A lone lysine stands at one edge of this site, beside a strip of leucines and valines carried mostly on helices. The target is a bacterial putative pre-16S rRNA nuclease, and the binder is a nanobody.

Target sequence: MRILALDLGEKRIGLAISDETQTIARGLHVHIRRSLERDLEYLKGVVKAEEVELVVVGLPVNMDGTLGPKAQEAFAFQRQLNEELKVPVEVFDERLTTAEAERVLLEADLSRQKRKGLRDQLAAVLILQGYLDRRRRSTVS

Starting nanobody: EVQLVESGGGLVQAGESLRLSCAASGSTYAYLVMGWYRQPPGKQREGVAAILMDGSTEYAESVKGRFAISKANAKNTVYLQMNSLRPEDTAVYYCKVVDIKGAYWGQGTQVTVSS

A model of the two together, with the target as the first chain:
Amino acid sequence: MRILALDLGEKRIGLAISDETQTIARGLHVHIRRSLERDLEYLKGVVKAEEVELVVVGLPVNMDGTLGPKAQEAFAFQRQLNEELKVPVEVFDERLTTAEAERVLLEADLSRQKRKGLRDQLAAVLILQGYLDRRRRSTVS
Amino acid sequence: EVQLVESGGGLVQAGESLRLSCAASGSTYAYLVMGWYRQPPGKQREGVAAILMDGSTEYAESVKGRFAISKANAKNTVYLQMNSLRPEDTAVYYCKVVDIKGAYWGQGTQVTVSS
């Protein structure tokens, strides 16, 4: 079974999915938001189709550790998903993914347009991979 | 560790074609960008082509319309189809891949285009 990560945006939800061993995150899709009802129906379909056992929602914590309006929206969405999905829904602190994203973009050495495209896809992948890496570290050490 | 193996280089006549391959292995992370660079004799290394995880591509102006980058995700392999080769395309060609931990380079393969 797999782990799904969500990057909540105003107009888009980025999706990343793990492999069956829950070791490697890959990009799955960037969903264009419609309404809450339609977004939830779409996500239910993904959870079933990909045999997802856990959903992780990115939590946009301020760098000083405080929770702003976007973090509040992420919690609200996590609660909605937890009511609607038959699988656990967790949050994951996004503060460290920003530095990783900037490094990836620099290493990729792309035009401005392609950097923007990669950035849109990258956030969900970094959330999920960060979650998987943290789990693996806790299990091994 | 990530390892990259380039192949497909060689000596060809102007106007001919070559196809480079780069097989990537050893990563514990998904490849986010794969690409090709080249270093002409006596010059600095320059970007040639890149392909992103969504399949979108980017090319240097000097190769647009002549070169095509592609990938086979199941094989973790990136390709560079080089058509209508010119003497100025003569260079060592390097594969590069990027994952969330860093960038990795192949050993290079020589392409020589004689007039």
């Amino acid at each position: 079974m797999r782990i799904l990560a969500l990057d909540l945006g105003e107009k888009r939800i980025g999706l990343a999915i793990s492999d069956e061993t829950q070791t490697i995150a890959r990009g799955l899709h960037v969903h264009i938001r419609r309404s809450l009802e339609r977004d939830l129906e779409y996500l239910k379909g993904v959870v079933k189709a990909e045999e997802v056992e856990l959903v992780v929602v990115g939590l946009p914590v301020n760098m000083d550790g405080t929770l702003g309006p976007k973090a509040q929206e992420a919690f609200a969405f996590q609660r909605q998903l937890n009511e609607e999905l038959k699988v656990p829904v967790e949050v994951f602190d996004e503060r460290l993914t920003t530095a990783e994203a900037e490094r990836v973009l620099l290493e990729a050495d792309l035009s401005r347009q392609k950097r923007k495209g990669l950035r849109d896809q990258l956030a969900a992948v970094l959330i999920l991979q960060g979650y998987l890496d943290r789990r693996r570290r806790s299990t091994v050490s | 560790e990530v390892q990259l193996v380039e192949s497909g280089g060689g000596l060809v006549q102007a106007g001919e074609s070559l196809r480079l391959s780069c097989a990537a292995s050893g990563s514990t992370y998904a490849y986010l960008v794969m690409g090709w660079y080249r270093q002409p004799p006596g010059k600095q290394r320059e970007g040639v082509a890149a392909i992103l995880m969504d399949g979108s591509t980017e090319y240097a102006e000097s190769v647009k319309g002549r070169f095509a980058i592609s990938k086979a995700n199941a094989k973790n392999t990136v390709y560079l189809q080089m058509n209508s080769l010119r003497p100025e395309d003569t260079a060592v060609y390097y594969c590069k891949v990027v994952d969330i931990k860093g960038a990795y380079w192949g050993q290079g393969t020589q392409v020589t285009v004689s007039s």

All structures and binding effects here are computed, not measured. Numbering runs sequentially along each chain, without an antibody scheme. Substitutions always refer to the nanobody, and each variant is built from and compared with the incumbent, the best design so far.

## Variant 1: L32F, S56D, D99T

In CDR1, L32 rests against target V104 and L122. S56 in CDR2 grazes the edge lysine, target K114, and D99 in CDR3 grazes target V104. Are L32F, S56D and D99T together predicted to harm or help the complex?

Result: They help, and the variant becomes the incumbent. F32 extends its reach to target V125 and L126, D56 forms a salt bridge with target K114, and T99 stays peripheral. Both added hydrophobic contact and charge pairing could contribute.

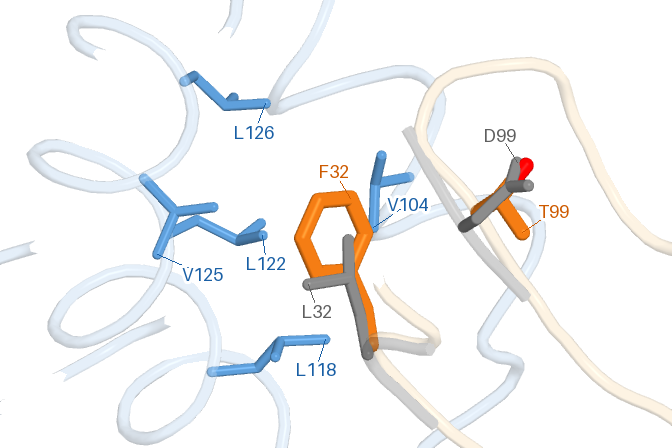
L32F and D99T near target V104, L122, V125 and L126, with old side chains gray, new ones orange and target residues blue. Dashes in these pictures mark polar contacts in a single prediction; the text counts only contacts that most of the models share.

## Variant 2: L52P

L52 in CDR2 lies against target L110 and L118. Does L52P bring about stronger predicted binding?

Result: No, it roughly matches the incumbent, which stays. Proline keeps both leucine contacts and adds target K114. The binder's F32 shifts from target V125 and L126 toward L105, A108 and L118, while its D54 loses a hydrogen bond to target Q121. Gains and losses may cancel.

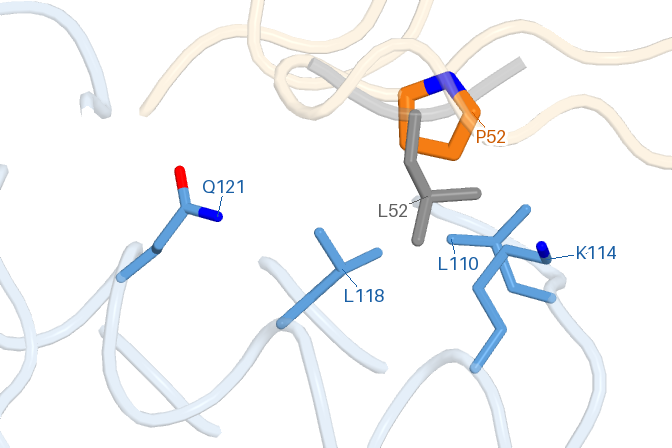
L52P with target L110, K114, L118 and Q121.

## Variant 3: A30G, L52F, D54I

A30 in CDR1 brushes target I24 and A25, L52 meets target L110 and L118, and D54 in CDR2 hydrogen-bonds to target Q121. True or false: A30G, L52F and D54I together change predicted binding very little.

Result: False; it deteriorates sharply. The complex cannot be modelled reliably, so contacts offer no explanation. Crowding by phenylalanine or the loss of a polar group at 54 are only possibilities.

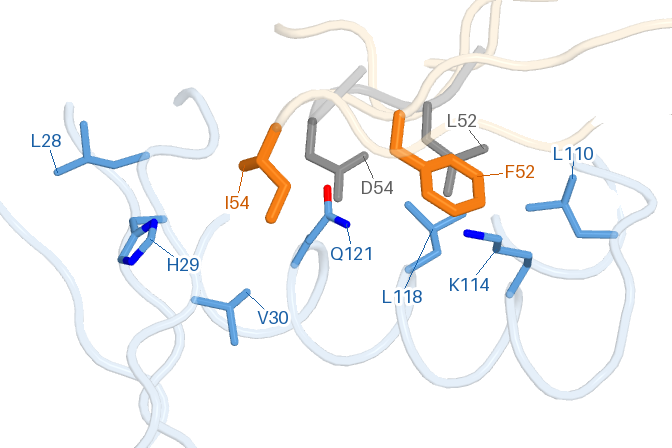
D54I and L52F with target L110, K114, L118 and Q121.

## Variant 4: D56S

The incumbent's D56 forms a salt bridge with target K114. Is D56S likely to harm binding?

Result: Yes, harm is predicted. Serine only skims target K114 and Q121. Losing the charge pair probably explains the decline, which suggests that aspartate is useful with this particular set of neighbours.

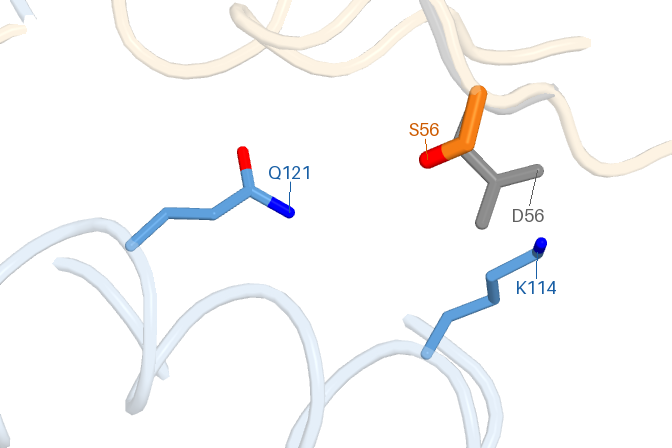
D56S with target K114 and Q121.

## Variant 5: M53S

M53 in CDR2 nestles among target Q121, L122 and V125. Does M53S leave the predicted affinity intact?

Result: No, it drops. Serine hydrogen-bonds to target Q121 but gives up L122 and V125, and the binder's F32 loses target L126. A small polar group seems a poor exchange for a long chain covering hydrophobic surface.

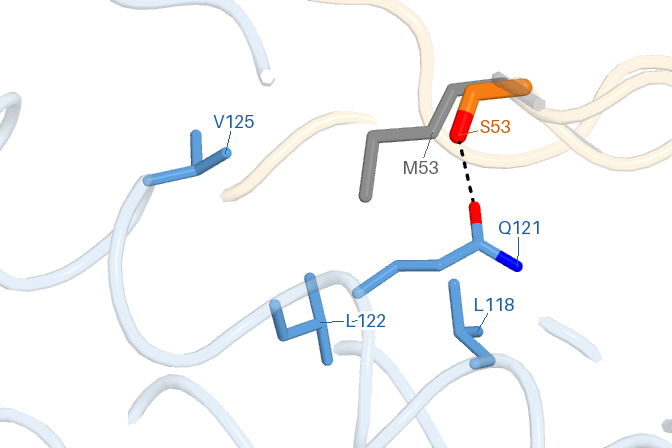
M53S with target L118, Q121, L122 and V125.

## Variant 6: L52P, D56S, G102K

L52 touches target L110 and L118, D56 pairs with target K114, and G102 in CDR3 has no lasting contact. Are L52P, D56S and G102K predicted to be harmful or helpful in combination?

Result: Helpful, and this is the new incumbent. P52 holds both leucines, S56 leans on target K114 without a salt bridge, and F32 again shifts toward target L105, A108 and L118. K102 finds no steady partner.

Alone, L52P is neutral and D56S unfavorable, so the gain presumably comes from G102K or from the combination. The contacts do not show how.

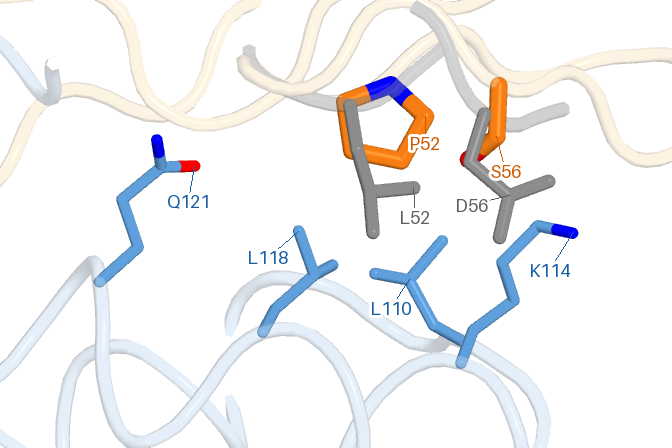
L52P and D56S with target L110, K114, L118 and Q121.

## Variant 7: D54Y, E58A, I100L

D54 now sits against target L118. E58 in CDR2 hydrogen-bonds to the side chain and backbone of target S111, and I100 in CDR3 covers target V125, L126 and Q129. Do D54Y, E58A and I100L yield stronger predicted binding?

Result: No, it weakens greatly, and no dependable arrangement of the complex emerges. Alanine cannot reproduce glutamate's hydrogen bonds, a plausible cost, but the other substitutions could matter as much.

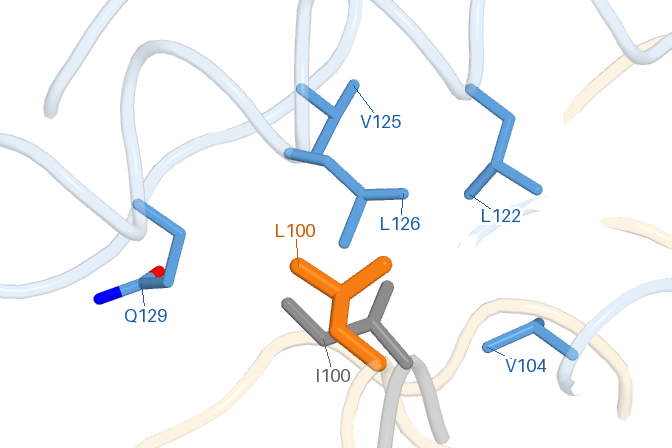
I100L with target V104, L122, V125, L126 and Q129.

## Variant 8: V33I, A50G, T99V

V33 in CDR1 contacts target A108 and L110. A50 in CDR2 just reaches target L110, and T99 just reaches target V104. True or false: V33I, A50G and T99V have little effect on predicted binding.

Result: False; it falls steeply. I33 and V99 keep their predecessors' contacts, and the binder's K96 even gains salt bridges to target E107 and D109. However, G50 and P52 both lose touch with target L110. Poorer packing there may contribute, though these modest changes hardly explain so large a fall.

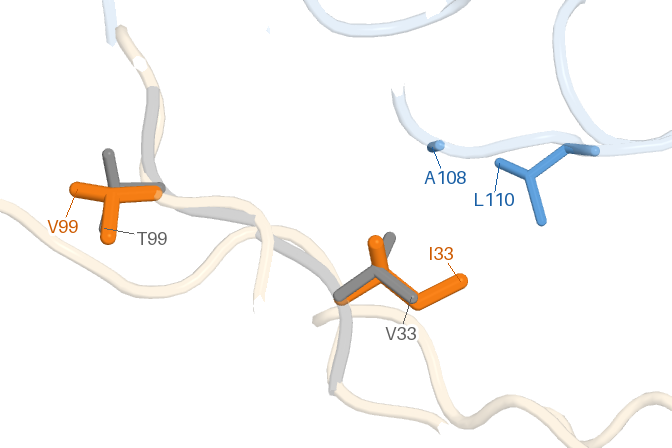
V33I and T99V with target A108 and L110.

## Variant 9: F32I

F32 spreads across target V104, L105, A108, L118 and L122. Is F32I expected to harm binding?

Result: No, a benefit is predicted, and the variant takes over as incumbent. Isoleucine touches only target V104 and L122, but the binder's M53 regains target L122 and its A30 regains target R26. A compact hydrophobic side chain may let its neighbours settle better, outweighing a lost salt bridge between binder K101 and target E100.

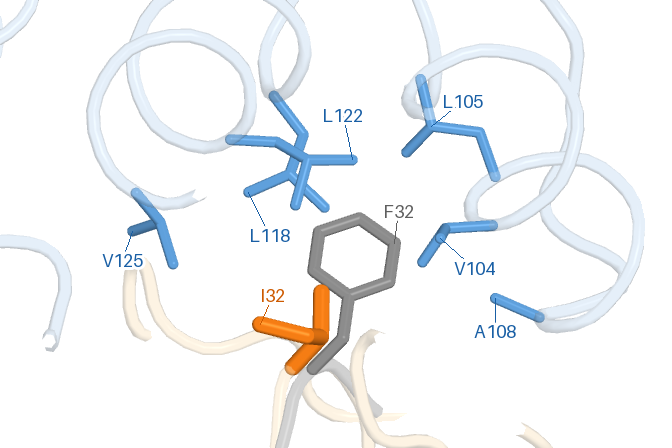
F32I with target V104, L105, A108, L118 and L122.

## Variant 10: T28Y, A30V, E58L

T28 in CDR1 grazes target I24, and A30 rests on target R26. E58 hydrogen-bonds to target S111 and lies along K114. Does predicted affinity survive T28Y, A30V and E58L intact?

Result: No, it drops heavily. Y28 settles against target I24, but V30 makes only glancing contacts and L58 merely brushes target L110. The binder's V33 and P52 also lose that leucine. Removing the bonds to target S111 may loosen this side of the interface, although E58L is not tested alone.

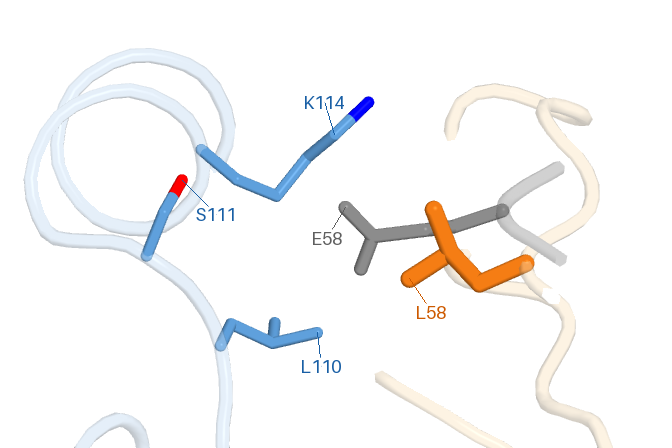
E58L with target L110, S111 and K114.

## Variant 11: I32F, M53L, S56D

I32 meets target V104 and L122, M53 spans target L118, Q121, L122 and V125, and S56 touches target K114. Are I32F, M53L and S56D predicted to harm or help?

Result: They do substantial harm. F32 recovers its broad footprint and D56 its salt bridge, but L53 retains only target Q121. Undoing the favorable F32I probably costs something, and branched leucine may fit less well than flexible methionine.

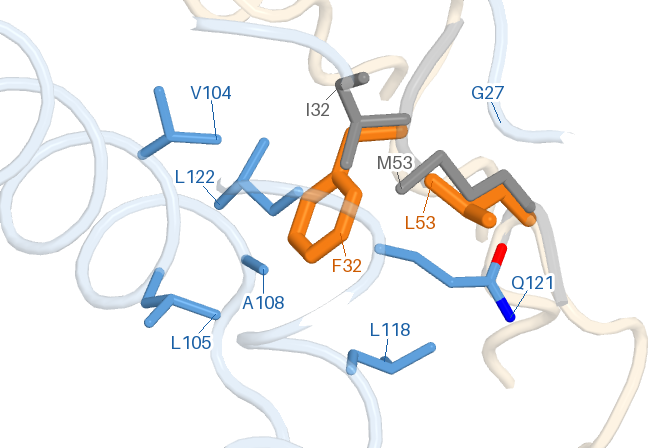
I32F and M53L with target V104, L118, Q121 and L122.

## Variant 12: I32E

I32 sits between target V104 and L122. Does I32E strengthen predicted binding?

Result: No, it weakens. Glutamate keeps target L122 but loses V104, and the binder's M53 slips off target V125. A charged group is probably costly to bury on this hydrophobic patch.

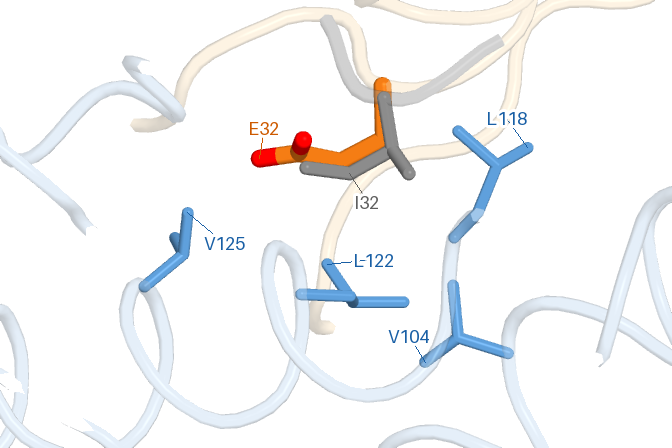
I32E with target V104, L118, L122 and V125.

## Variant 13: D54F, E58L, I100V

D54 touches target L118, and E58 bonds to target S111. I100 contacts target L126 and Q129 while its backbone hydrogen-bonds to target R103. True or false: D54F, E58L and I100V barely alter predicted binding.

Result: False; it deteriorates markedly. F54 lies against target G27 and Q121, L58 loses target S111, and the shorter V100 keeps its backbone bond but misses target Q129. As in variant 10, binder V33 and P52 leave target L110. The shared E58L is therefore a suspect, though not an isolated cause.

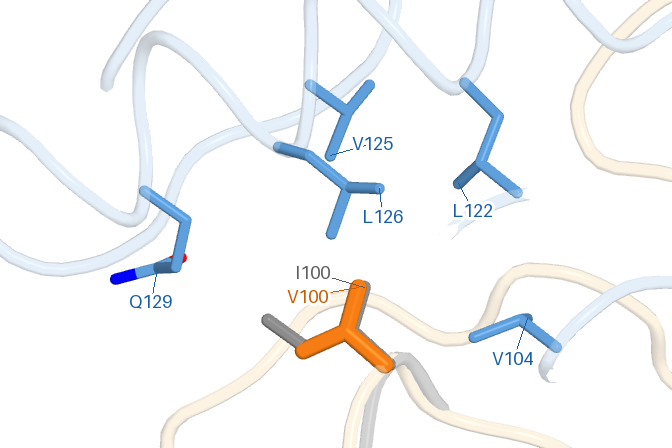
I100V with target V104, L122, V125, L126 and Q129.

## Variant 14: M53I

M53 stretches over target L118, Q121, L122 and V125. Is M53I likely to be harmful?

Result: Yes, severe harm is predicted. Isoleucine retains only target L118, which the binder's D54 now loses. Hydrophobicity alone appears insufficient: a chain that branches near the backbone probably cannot follow methionine's path along the helix.

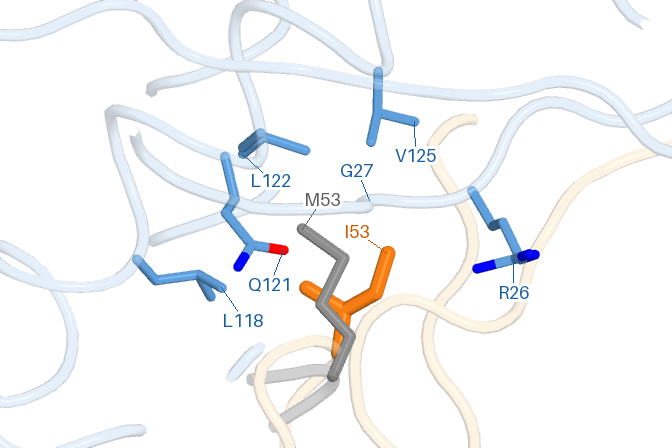
M53I with target L118, Q121, L122 and V125.

## Variant 15: M53W, K96N, T99L

M53 covers target L118, Q121, L122 and V125. K96 in CDR3 hydrogen-bonds to the backbone of target E107, and T99 skims target V104. Do M53W, K96N and T99L preserve the predicted affinity?

Result: No, it plunges, and the binder has no trustworthy modelled placement. Tryptophan may be too bulky and asparagine too short, but their effects cannot be separated from each other or from T99L.

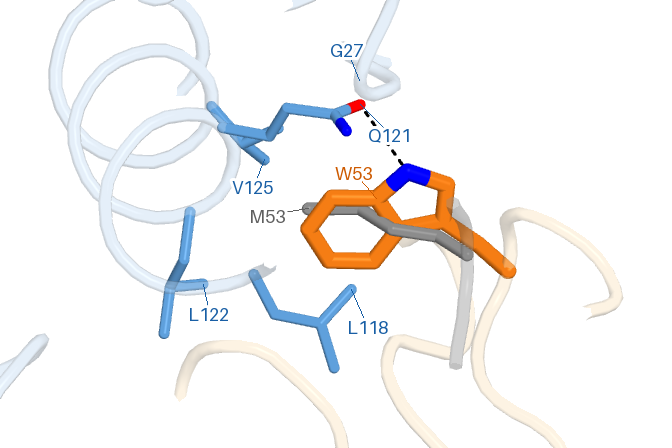
M53W with target L118, Q121, L122 and V125.

## Variant 16: Y29F, A50G, V98T

Y29 in CDR1 leans on target Q129, A50 grazes target L110, and V98 in CDR3 touches target E107 and A108. Are Y29F, A50G and V98T predicted to be harmful or helpful?

Result: Harmful. F29 keeps its contact, but G50 has no steady partner and T98 loses target E107. New polar links, from binder K96 to target D109 and from the backbone of binder A103 to target E107, apparently fail to offset the thinner nonpolar packing.

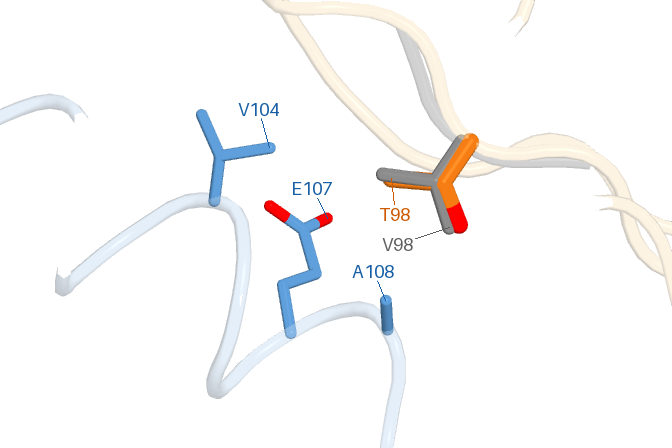
V98T with target V104, E107 and A108.

## What the predictions favor

Variant 9 is the best design overall, with a confidently modelled interface and much better predicted binding than the start. It carries L32I, L52P, D99T and G102K.

Final nanobody: EVQLVESGGGLVQAGESLRLSCAASGSTYAYIVMGWYRQPPGKQREGVAAIPMDGSTEYAESVKGRFAISKANAKNTVYLQMNSLRPEDTAVYYCKVVTIKKAYWGQGTQVTVSS

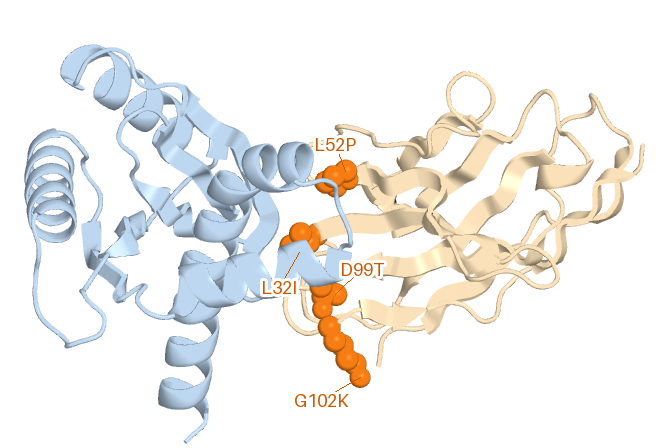
The whole final complex, with the target pale blue, the binder pale orange and side chains that differ from the start as orange spheres.

The clearest preferences lie on the target's hydrophobic strip. Binder position 32 favors a compact nonpolar side chain against target V104 and L122, with isoleucine ahead of phenylalanine and glutamate. Position 53 favors long, flexible methionine across target L118, Q121, L122 and V125. Serine and isoleucine each fare worse there, as do the variants containing leucine or tryptophan.

Around this core, the best design keeps binder V33 and P52 against target L110, E58 bonded to target S111, K96 and V98 at target E107, and I100 against target L126 and Q129. Apart from position 52, which accepts leucine or proline, these are tested only in combinations, so their individual importance is less certain. Pairing binder position 56 with target K114 helps in one setting but is dispensable, and the contacts reveal no clear role for binder T99 or K102.

The predictions argue against a charge at binder position 32 or a replacement for methionine at 53 and, more tentatively, against glycine at 50, hydrophobic residues at 54 and removal of glutamate at 58. They favor side chains that fit alongside their neighbours, since a broader footprint or an extra salt bridge does not reliably improve computed binding.